# Designing a minibinder against Catonella shikimate kinase

## The starting design and how it sits

The starting design is a helical minibinder of 83 residues, and its target is shikimate kinase from Catonella. All structures and changes in binding described here are computed predictions, and none has been measured.

Target sequence: MMKNIVLIGFMGSGKTTIGKSLEEKTDMVFVDTDELIEAYEGCKISEIFADKGEAYFRRLENETLKNLLASTDNKVISTGGGIIINQANIPLLKQLGKVFYLRIKPETVLERLEGDKTRPLLIGEDKLVKVEQLMTDRKELYEMAADKTIDTDGLSVSEIVGKILEDFT

Starting binder: MDDFDFENEEDRDLFLLLFFLFLKEALKKLRKDKKKRKKYRKETRKEIEKYLEKAKGNPFILKIAKNLVRWYNRKVEEILSED

Here is the predicted structure of the unmutated complex.
Amino acid sequence: MMKNIVLIGFMGSGKTTIGKSLEEKTDMVFVDTDELIEAYEGCKISEIFADKGEAYFRRLENETLKNLLASTDNKVISTGGGIIINQANIPLLKQLGKVFYLRIKPETVLERLEGDKTRPLLIGEDKLVKVEQLMTDRKELYEMAADKTIDTDGLSVSEIVGKILEDFT
Amino acid sequence: MDDFDFENEEDRDLFLLLFFLFLKEALKKLRKDKKKRKKYRKETRKEIEKYLEKAKGNPFILKIAKNLVRWYNRKVEEILSED
């Protein structure tokens, strides 16, 4: 029986916050794949993109999921927003555990991304249009990967954590 | 931990993941308890040395283990700068 919680969703969807809260309220260990990649590479993701490019980073994402499959249960695994771009990752996510798609509106993504220099910044007044387009491009992939979808807008961290734990059992 | 066979890919992956998780827990303690930070950093450095010594048998694993230490040190700097 699967014992991991896997969180997917667009950048700014709250995966890290929810994952850390799940760790605090359970005996599960929180692991962020982007953080694991940075730790193994010894540098920030922005530096990886600049130095080695997107294709290299997408390969690291795939390798990271395979490495986590070798480990045991009892983790909350948060993933980068682009984890589903390489569709070979979708079956790996499902093998890792129960996959929860944390869905948010584009407006909320934009609000959460302001001031975050560790992620690509969208410039100008057309930021919402660009966010909407990127989310549209990925929507089907998130839905294919997810076992459950949680609409998070208007919910507290506590409410979202509660929904995840209720469904996970 | 002492029985890792670095010819085995699963053992390599598990060793590195365990080291990463140890470092994450060390950072969590450092963030929570300002009064014991010097003690925790000293204890963590001792454990880091044990992990690096075990990794010496495989240059590929040692490189990644050293990257983990670099990542840990960067995170320590971030924690200390918040105060």
């Amino acid at each position: 029986m699967m014992k991991n919680i896997v969180l997917i969703g667009f950048m700014g969807s709250g995966k890290t916050t929810i994952g850390k809260s799940l760790e605090e309220k359970t005996d599960m260990v929180f692991v962020d794949t982007d953080e694991l990649i940075e730790a193994y590479e010894g540098c920030k993701i922005s530096e990886i993109f600049a130095d080695k490019g997107e294709a290299y980073f997408r390969r690291l994402e795939n390798e990271t999921l395979k490495n986590l499959l070798a480990s045991t249960d009892n983790k909350v695994i948060s993933t980068g927003g682009g984890i589903i771009i390489n569709q070979a990752n979708i079956p790996l996510l499902k093998q890792l555990g129960k996959v929860f798609y944390l869905r948010i509106k584009p407006e909320t993504v934009l609000e959460r991304l302001e001031g975050d220099k560790t992620r690509p910044l969208l410039i100008g007044e057309d930021k919402l249009v660009k966010v909407e387009q990127l989310m549209t491009d990925r929507k089907e992939l998130y839905e294919m990967a997810a076992d459950k979808t949680i609409d998070t807008d208007g919910l507290s961290v506590s409410e979202i954590v509660g929904k995840i734990l209720e469904d996970f059992t | 931990m002492d029985d890792f066979d670095f010819e085995n890919e699963e053992d390599r992956d598990l060793f590195l993941l365990l080291f990463f998780l140890f470092l994450k827990e060390a950072l969590k303690k450092l963030r929570k308890d300002k009064k014991k930070r010097k003690k925790y950093r000293k204890e963590t450095r001792k454990e880091i040395e044990k992990y690096l010594e075990k990794a010496k048998g495989n240059p590929f694993i040692l490189k990644i283990a050293k990257n983990l230490v670099r990542w840990y040190n960067r995170k320590v700097e971030e924690i200390l700068s918040e105060d």

The binder meets the target with helices 1 and 3. From helix 1, L16, L17 and F20 cover a patch formed by target E35, L36, A39, Y40 and L68, while D13 rests against target N67. Farther along, binder K24 and K28 pair with target E35 and E23.

From helix 3, I64, N67, L68 and W71 gather around target A39 and Y40, and binder R74 and E78 reach target K44. Both chains have an N67, an L68 and a K75, so the chain matters when reading these numbers. Mutations are always in the binder, and each variant is made from the best design so far.

## The contacts around target E35 and Y40

According to the prediction, the K24D variant binds the target far worse than the starting design. Binder K24 forms a salt bridge with target E35 and a hydrogen bond to the backbone of target F30. The variant cannot be placed reliably on the target. Aspartate is probably too short to reach these partners, and its negative charge would repel the glutamate.

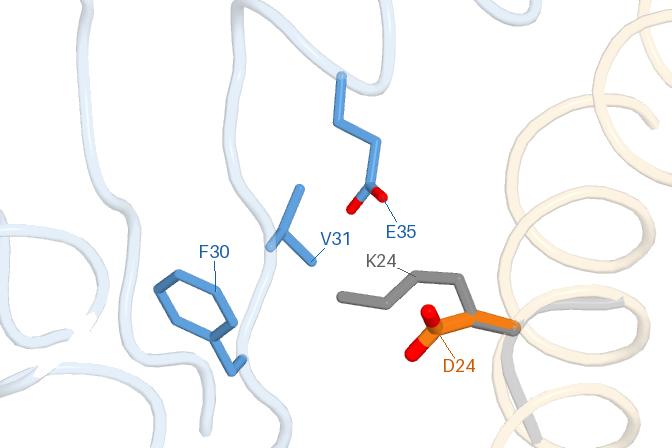
K24D is laid onto the earlier design's pose near target F30, V31 and E35, with the old side chain gray, the new one orange and target residues blue. Dashes in these pictures mark polar contacts in a single prediction; the text goes by what most predictions agree on, which may be fewer bonds.

Together, L17R, I64R, R70Q and K75R are expected to weaken binding greatly. Binder L17 lies against target L36 and L68, and binder I64 against target Y40, whereas binder R70 and K75 only graze the surface. No dependable complex emerges. Putting arginines into nonpolar contacts is the likeliest cause, although the four mutations are not tested separately.

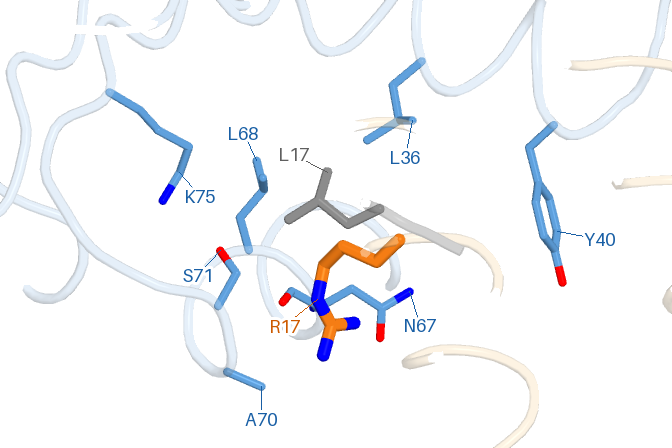
L17R is shown among target L36, Y40, N67 and L68.

With N67H, the modelled complex seems much more loosely bound. Binder N67, in helix 3, hydrogen-bonds to the backbone of target Y40 and fits against target Y40, E41 and G42, where a helix ends. With histidine the binder's position becomes uncertain, perhaps because the ring cannot make the same bond in the same space.

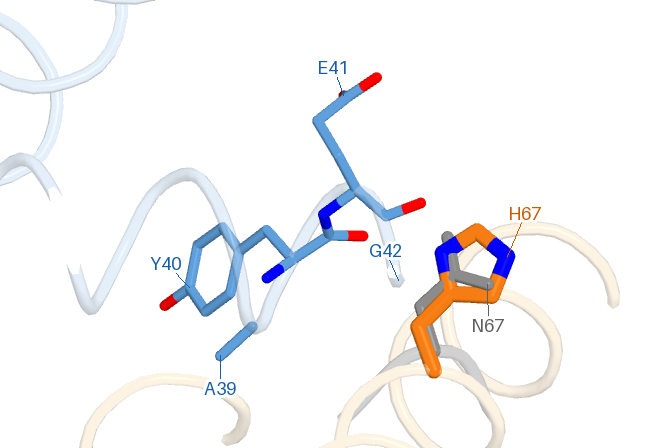
N67H is shown beside target A39, Y40, E41 and G42.

The N67S variant is predicted to bind far worse than the starting design, and it too lacks a reliable placement. Serine can form hydrogen bonds but may fall short of the target backbone. Since a larger and a smaller polar residue both lose, the site appears to depend on the particular reach and geometry of asparagine.

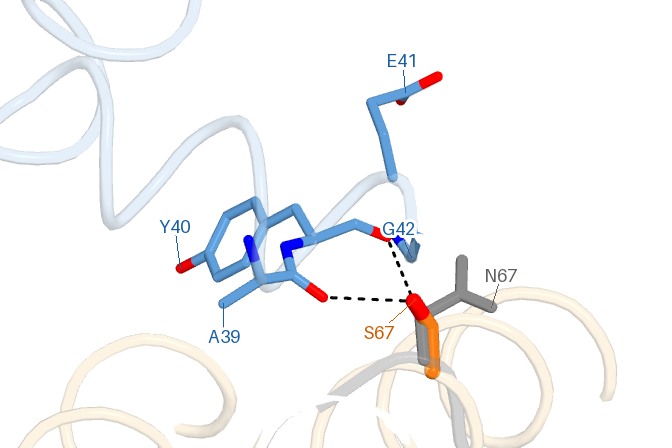
N67S is shown beside target residues A39 to G42.

The expectation for F20V is a large loss of binding. The ring of binder F20 extends from helix 1 across target E35, L36 and A39. Valine is also nonpolar, but it is short and branches near the backbone, so it probably leaves this surface uncovered. The model finds no convincing arrangement for the variant.

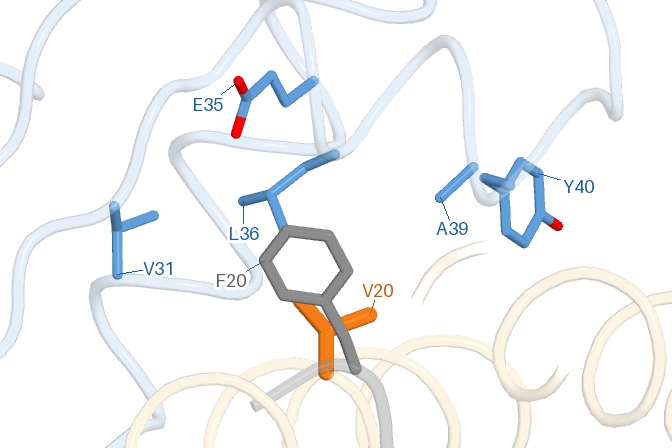
F20V is shown facing target V31, E35, L36, A39 and Y40.

## Helix 3 and the rim of the interface

With R74A, the computed complex seems about as tightly bound as before. Binder R74 hydrogen-bonds to the backbone of target G42 and lies against target C43 and K44. Alanine keeps no lasting contact, and the backbone hydrogen bond between binder L68 and target A39 also disappears. These contacts apparently add little, possibly because water competes well for polar groups at the rim. The starting design is retained.

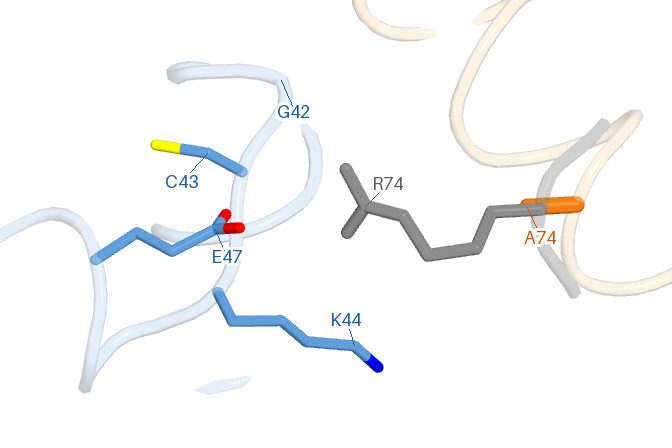
R74A is shown near target G42, C43, K44 and E47.

According to the prediction, L68V binds better than the starting design, and it becomes the best design so far. Like the leucine, binder V68 sits against target A39 and Y40 and shares a backbone hydrogen bond with that alanine. Elsewhere, binder R74 and E78 lose their contacts with target K44. The smaller side chain may let helix 3 settle more comfortably, but the contacts do not explain the gain.

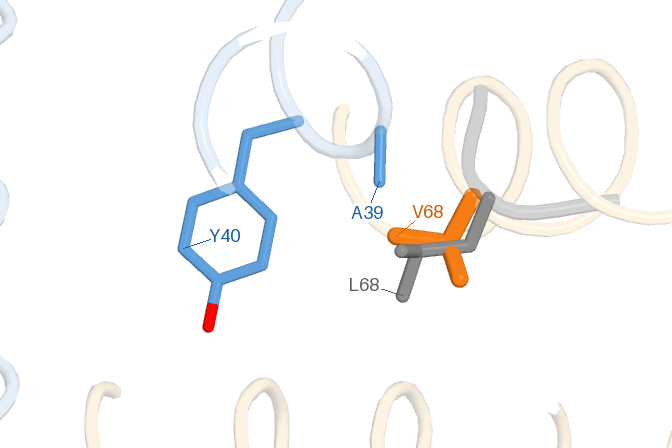
L68V is shown against target A39 and Y40.

The combination of D13Q, K32R, I64V and W71F is expected to strengthen binding, and all four mutations are carried forward with L68V. Binder Q13 adds a hydrogen bond to target N67. Binder R32 reaches the backbone of target E23, E24 and T26, where lysine had no stable contact. The smaller V64 and F71 keep their predecessors' partners, target Y40 for the valine and target E35 and A39 for the ring.

Neighboring contacts shift as well. The backbone of binder L16 gains a hydrogen bond to target Y40, binder K28 trades its salt bridge with target E23 for packing, and binder F20 loses touch with target E35. The new hydrogen bonds plausibly help to secure helix 1, but no single mutation can take the credit.

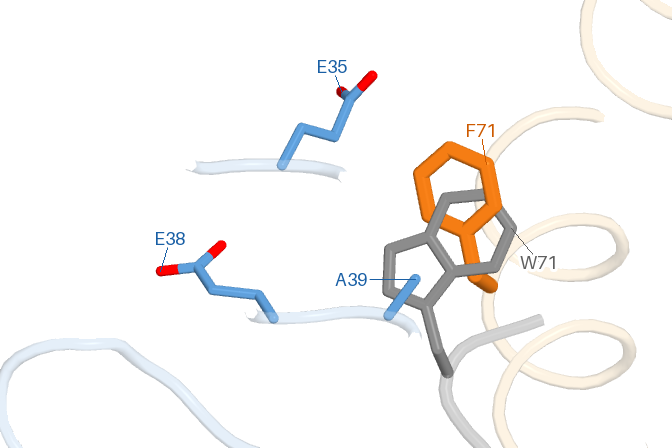
W71F is shown next to target E35, E38 and A39.

## The binding face of helix 1 and its neighbors in helix 3

With Q13G, L17E, L21K and R31K, the predicted complex seems far looser than that of the best design so far. Beforehand, binder Q13 bonds to target N67, binder L17 nestles against target N67, L68 and S71, and binder R31 pairs with target E23. Binder L21 makes only glancing contact. The variant has no well-defined position. Burying a carboxylate at position 17 could be costly, and glycine may destabilize the helix, but these effects cannot be separated.

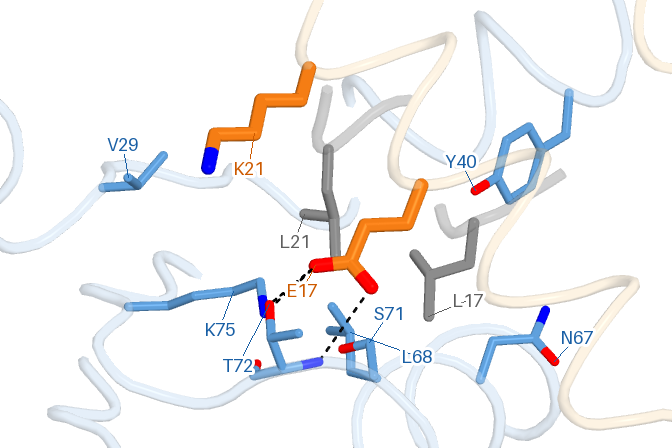
L17E and L21K are shown with target V29, Y40, N67, L68, S71 and K75.

The variant carrying F20M, K28H, R32V and V64T is predicted to bind far worse. Binder M20 still covers target L36 and A39, and binder T64 still meets target Y40. However, binder H28 and V32 lose the hydrogen bonds that lysine and arginine made to the target backbone between E23 and M28. The salt bridges from binder R31 to target E23 and from binder K75 to target E35 also vanish. This suggests that long, basic side chains help hold this end of helix 1, though the other mutations may contribute to the loss.

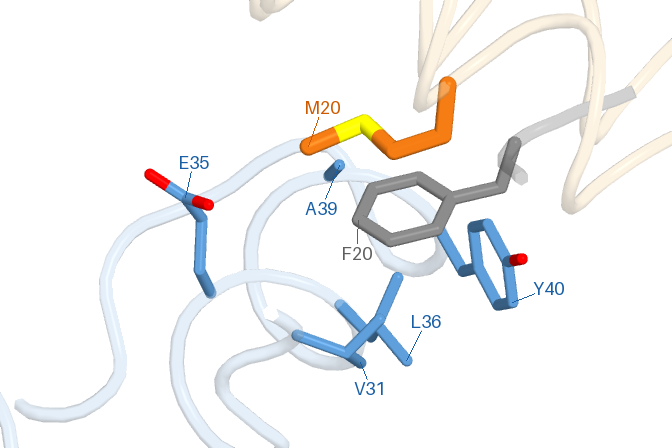
F20M is shown against target V31, E35, L36, A39 and Y40.

Combining L21Q, K28R, V68R and K75L is expected to weaken binding sharply, and the variant cannot be docked with confidence. V68R puts a large, charged group where valine touched target Y40, and K75L removes the charge that paired with target E35. K28R keeps its charge but may not reproduce the bonds to the backbone of target T26, D27 and M28, while L21Q alters only a marginal contact. The cause is not isolated.

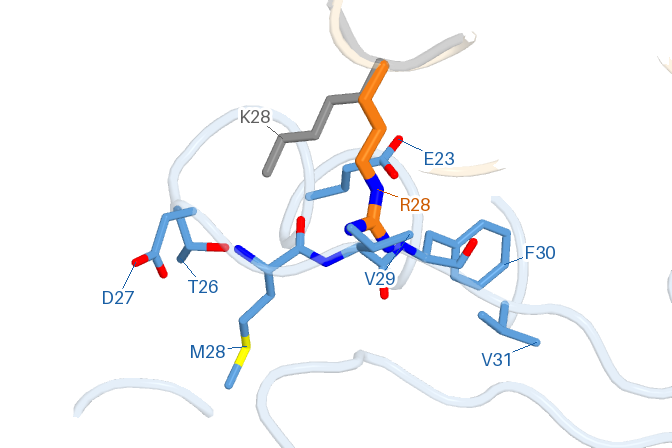
K28R is laid onto the earlier design's pose near target E23, T26, D27 and M28.

With F20Y, the modelled complex seems about as tightly bound as before, so the mutation is not adopted here. Tyrosine preserves the ring's contact with target L36 and A39 and adds a hydrogen bond to target E35. That bond may only repay the cost of taking the hydroxyl group out of water.

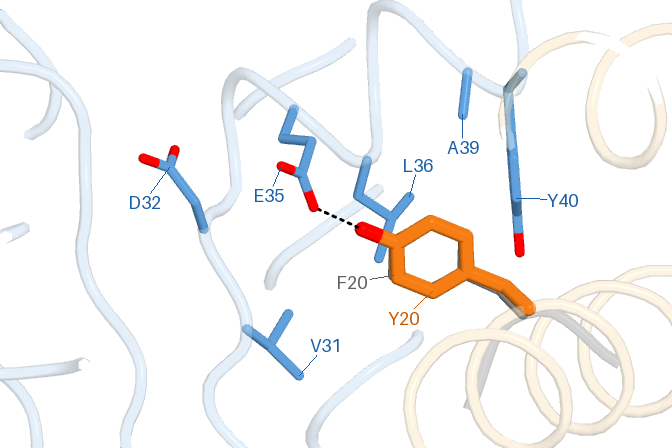
F20Y is shown with target D32, E35, L36 and A39.

According to the prediction, the variant with Q13L, L14M and L16F binds worse than the best design so far. Binder L13 gives up the hydrogen bond to target N67 and lies against target Y40 and E63. Binder F16 spreads over target L36, A39 and Y40, while binder M14 just brushes target N67 and A70. Meanwhile, target Y40 loses its hydrogen bonds with binder L16, L17 and N67, and its contact with binder V68. The added nonpolar bulk seems to disturb the arrangement around this tyrosine.

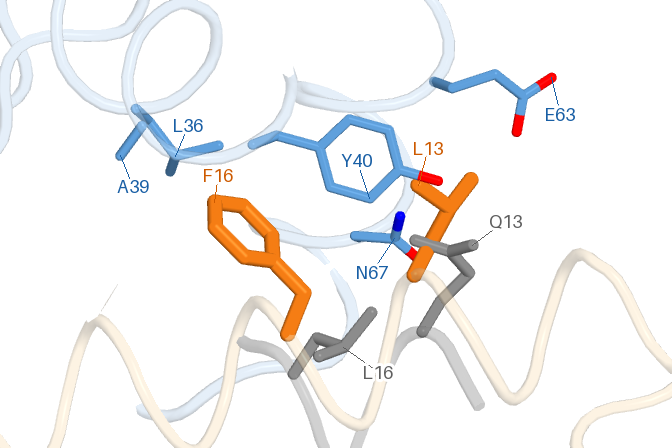
Q13L and L16F are shown among target L36, A39, Y40, E63 and N67.

The expectation for L16I, L21R, K28E and V64E together is much weaker binding. Binder L16 and V64 both flank target Y40, binder K28 donates hydrogen bonds to the target backbone, and binder L21 sits at the edge of contact. The model gives no trustworthy placement for the variant. Glutamate cannot replace lysine as a donor, and new negative charges probably suit this acidic surface poorly, although any of the four mutations could be involved.

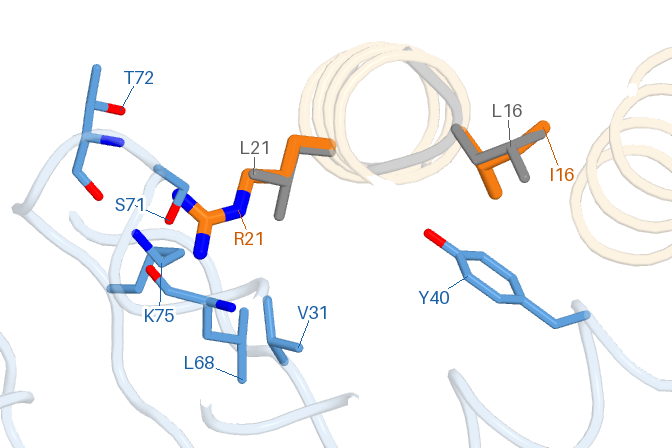
L21R and L16I are laid onto the earlier design's pose near target V31, Y40, L68, S71 and K75.

With N67K, the computed complex seems far more loosely bound, and its geometry is uncertain. In the best design so far, binder N67 still bonds to the backbone of target Y40 and touches target G42. Lysine is also a donor, but it is probably too long and flexible for this spot. As with histidine and serine, polarity alone does not appear to replace the fit of asparagine.

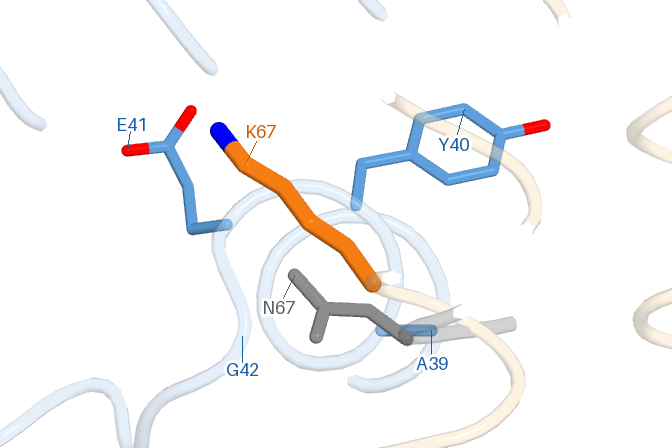
N67K is shown beside target A39, Y40, E41 and G42.

The variant with L14M, L18S and F20Y is predicted to bind better, and it becomes the best design so far. Binder M14 now rests on target N67 and A70, where leucine had no lasting contact. Binder Y20 again bonds to target E35, and position 18 has no steady partner before or after. Because F20Y alone makes no clear difference, the gain probably involves L14M, L18S or the combination. The methionine contact is a plausible source, but L14M is never tested alone and also occurs in a losing variant.

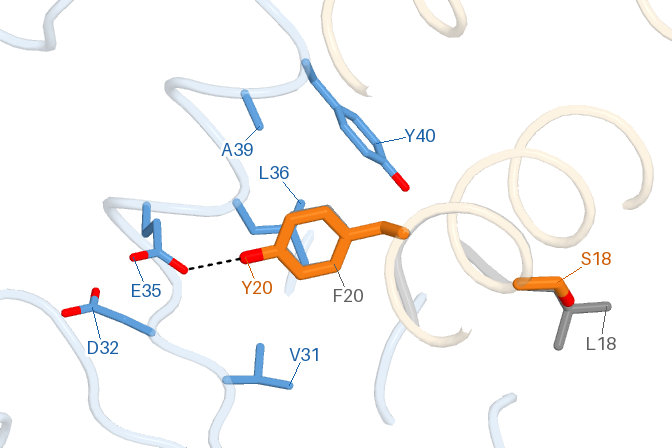
F20Y and L18S are shown with target V31, E35, L36, A39 and Y40.

## The binder's N-terminal loop and the central patch

D3N is expected to leave binding essentially unchanged and is not kept. Binder position 3 lies in a loop, where neither aspartate nor asparagine holds on to the target. The charge is presumably too distant from the interface to matter.

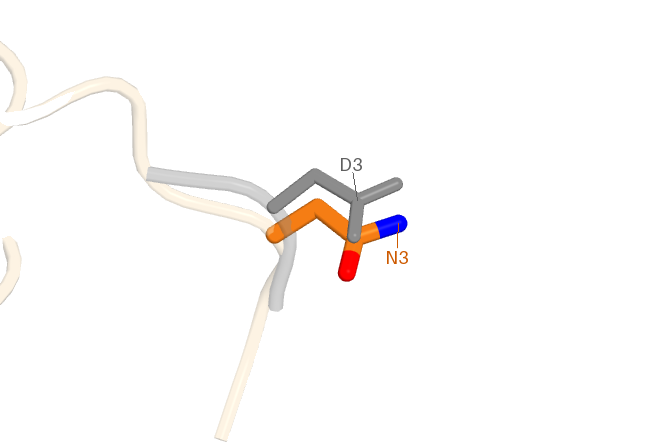
D3N is shown with no target residue close enough to be drawn.

With Q13I, L17V and F71L, the modelled complex seems more loosely bound. Binder I13 touches target Y40, E63 and N67 but cannot make glutamine's hydrogen bond. Binder V17 loses target L68 and the backbone bond to target Y40, and binder L71 no longer reaches target A39. Binder M14 also loses its contacts, and binder L16 its bond to target Y40. New interactions, including a salt bridge from binder E9 to target R59, apparently do not make up for these combined losses.

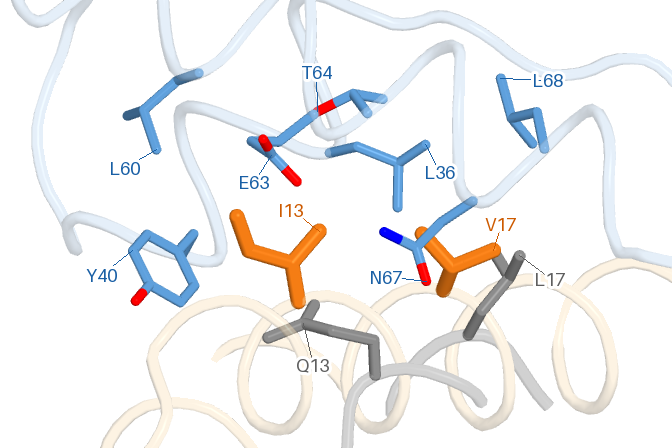
L17V and Q13I are shown among target L36, Y40, E63, N67 and L68.

## The final design

The best design overall is the one obtained on adding L14M, L18S and F20Y. Relative to the start, it carries D13Q, L14M, L18S, F20Y, K32R, I64V, L68V and W71F. It is predicted to bind far better than the starting design, and its interface is modelled with confidence.

Final binder: MDDFDFENEEDRQMFLLSFYLFLKEALKKLRRDKKKRKKYRKETRKEIEKYLEKAKGNPFILKVAKNVVRFYNRKVEEILSED

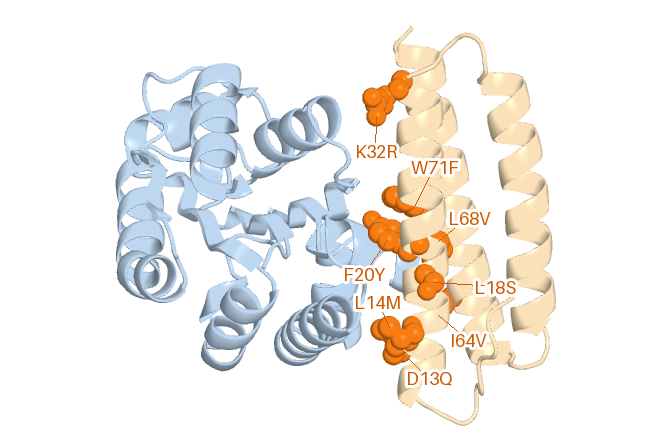
The whole final complex is shown with the target pale blue, the binder pale orange and the side chains that differ from the start as orange spheres.

## What this target wants from a binder

The predictions favor a closely fitted nonpolar center around target L36, A39 and Y40. Binder L16 and L17 supply both packing and backbone hydrogen bonds, valines suit positions 64 and 68, and phenylalanine suits position 71. Position 20 does best with an aromatic ring, either phenylalanine or tyrosine. Binder N67 bonds to the target backbone, and every replacement tried there brings a large predicted loss.

Around this center, the predictions favor long, basic side chains. Binder K24 and K75 pair with target E35, binder R31 pairs with target E23, and binder K28 bonds to the backbone of the target loop from T26 to M28. Binder R32 is retained, although its backbone bonds are not among the final contacts. At the other end of helix 1, binder Q13 and M14 meet target N67. Single mutations support the preferences at binder positions 20, 24, 67 and 68, while the rest are inferred from combinations.

The predictions argue against charged residues at binder positions 17, 64 and 68, acidic or short residues at 24 and 28, a small side chain at 20, and extra bulk that displaces the hydrogen bonds around target Y40. Binder positions 3 and 74 appear to leave room for change.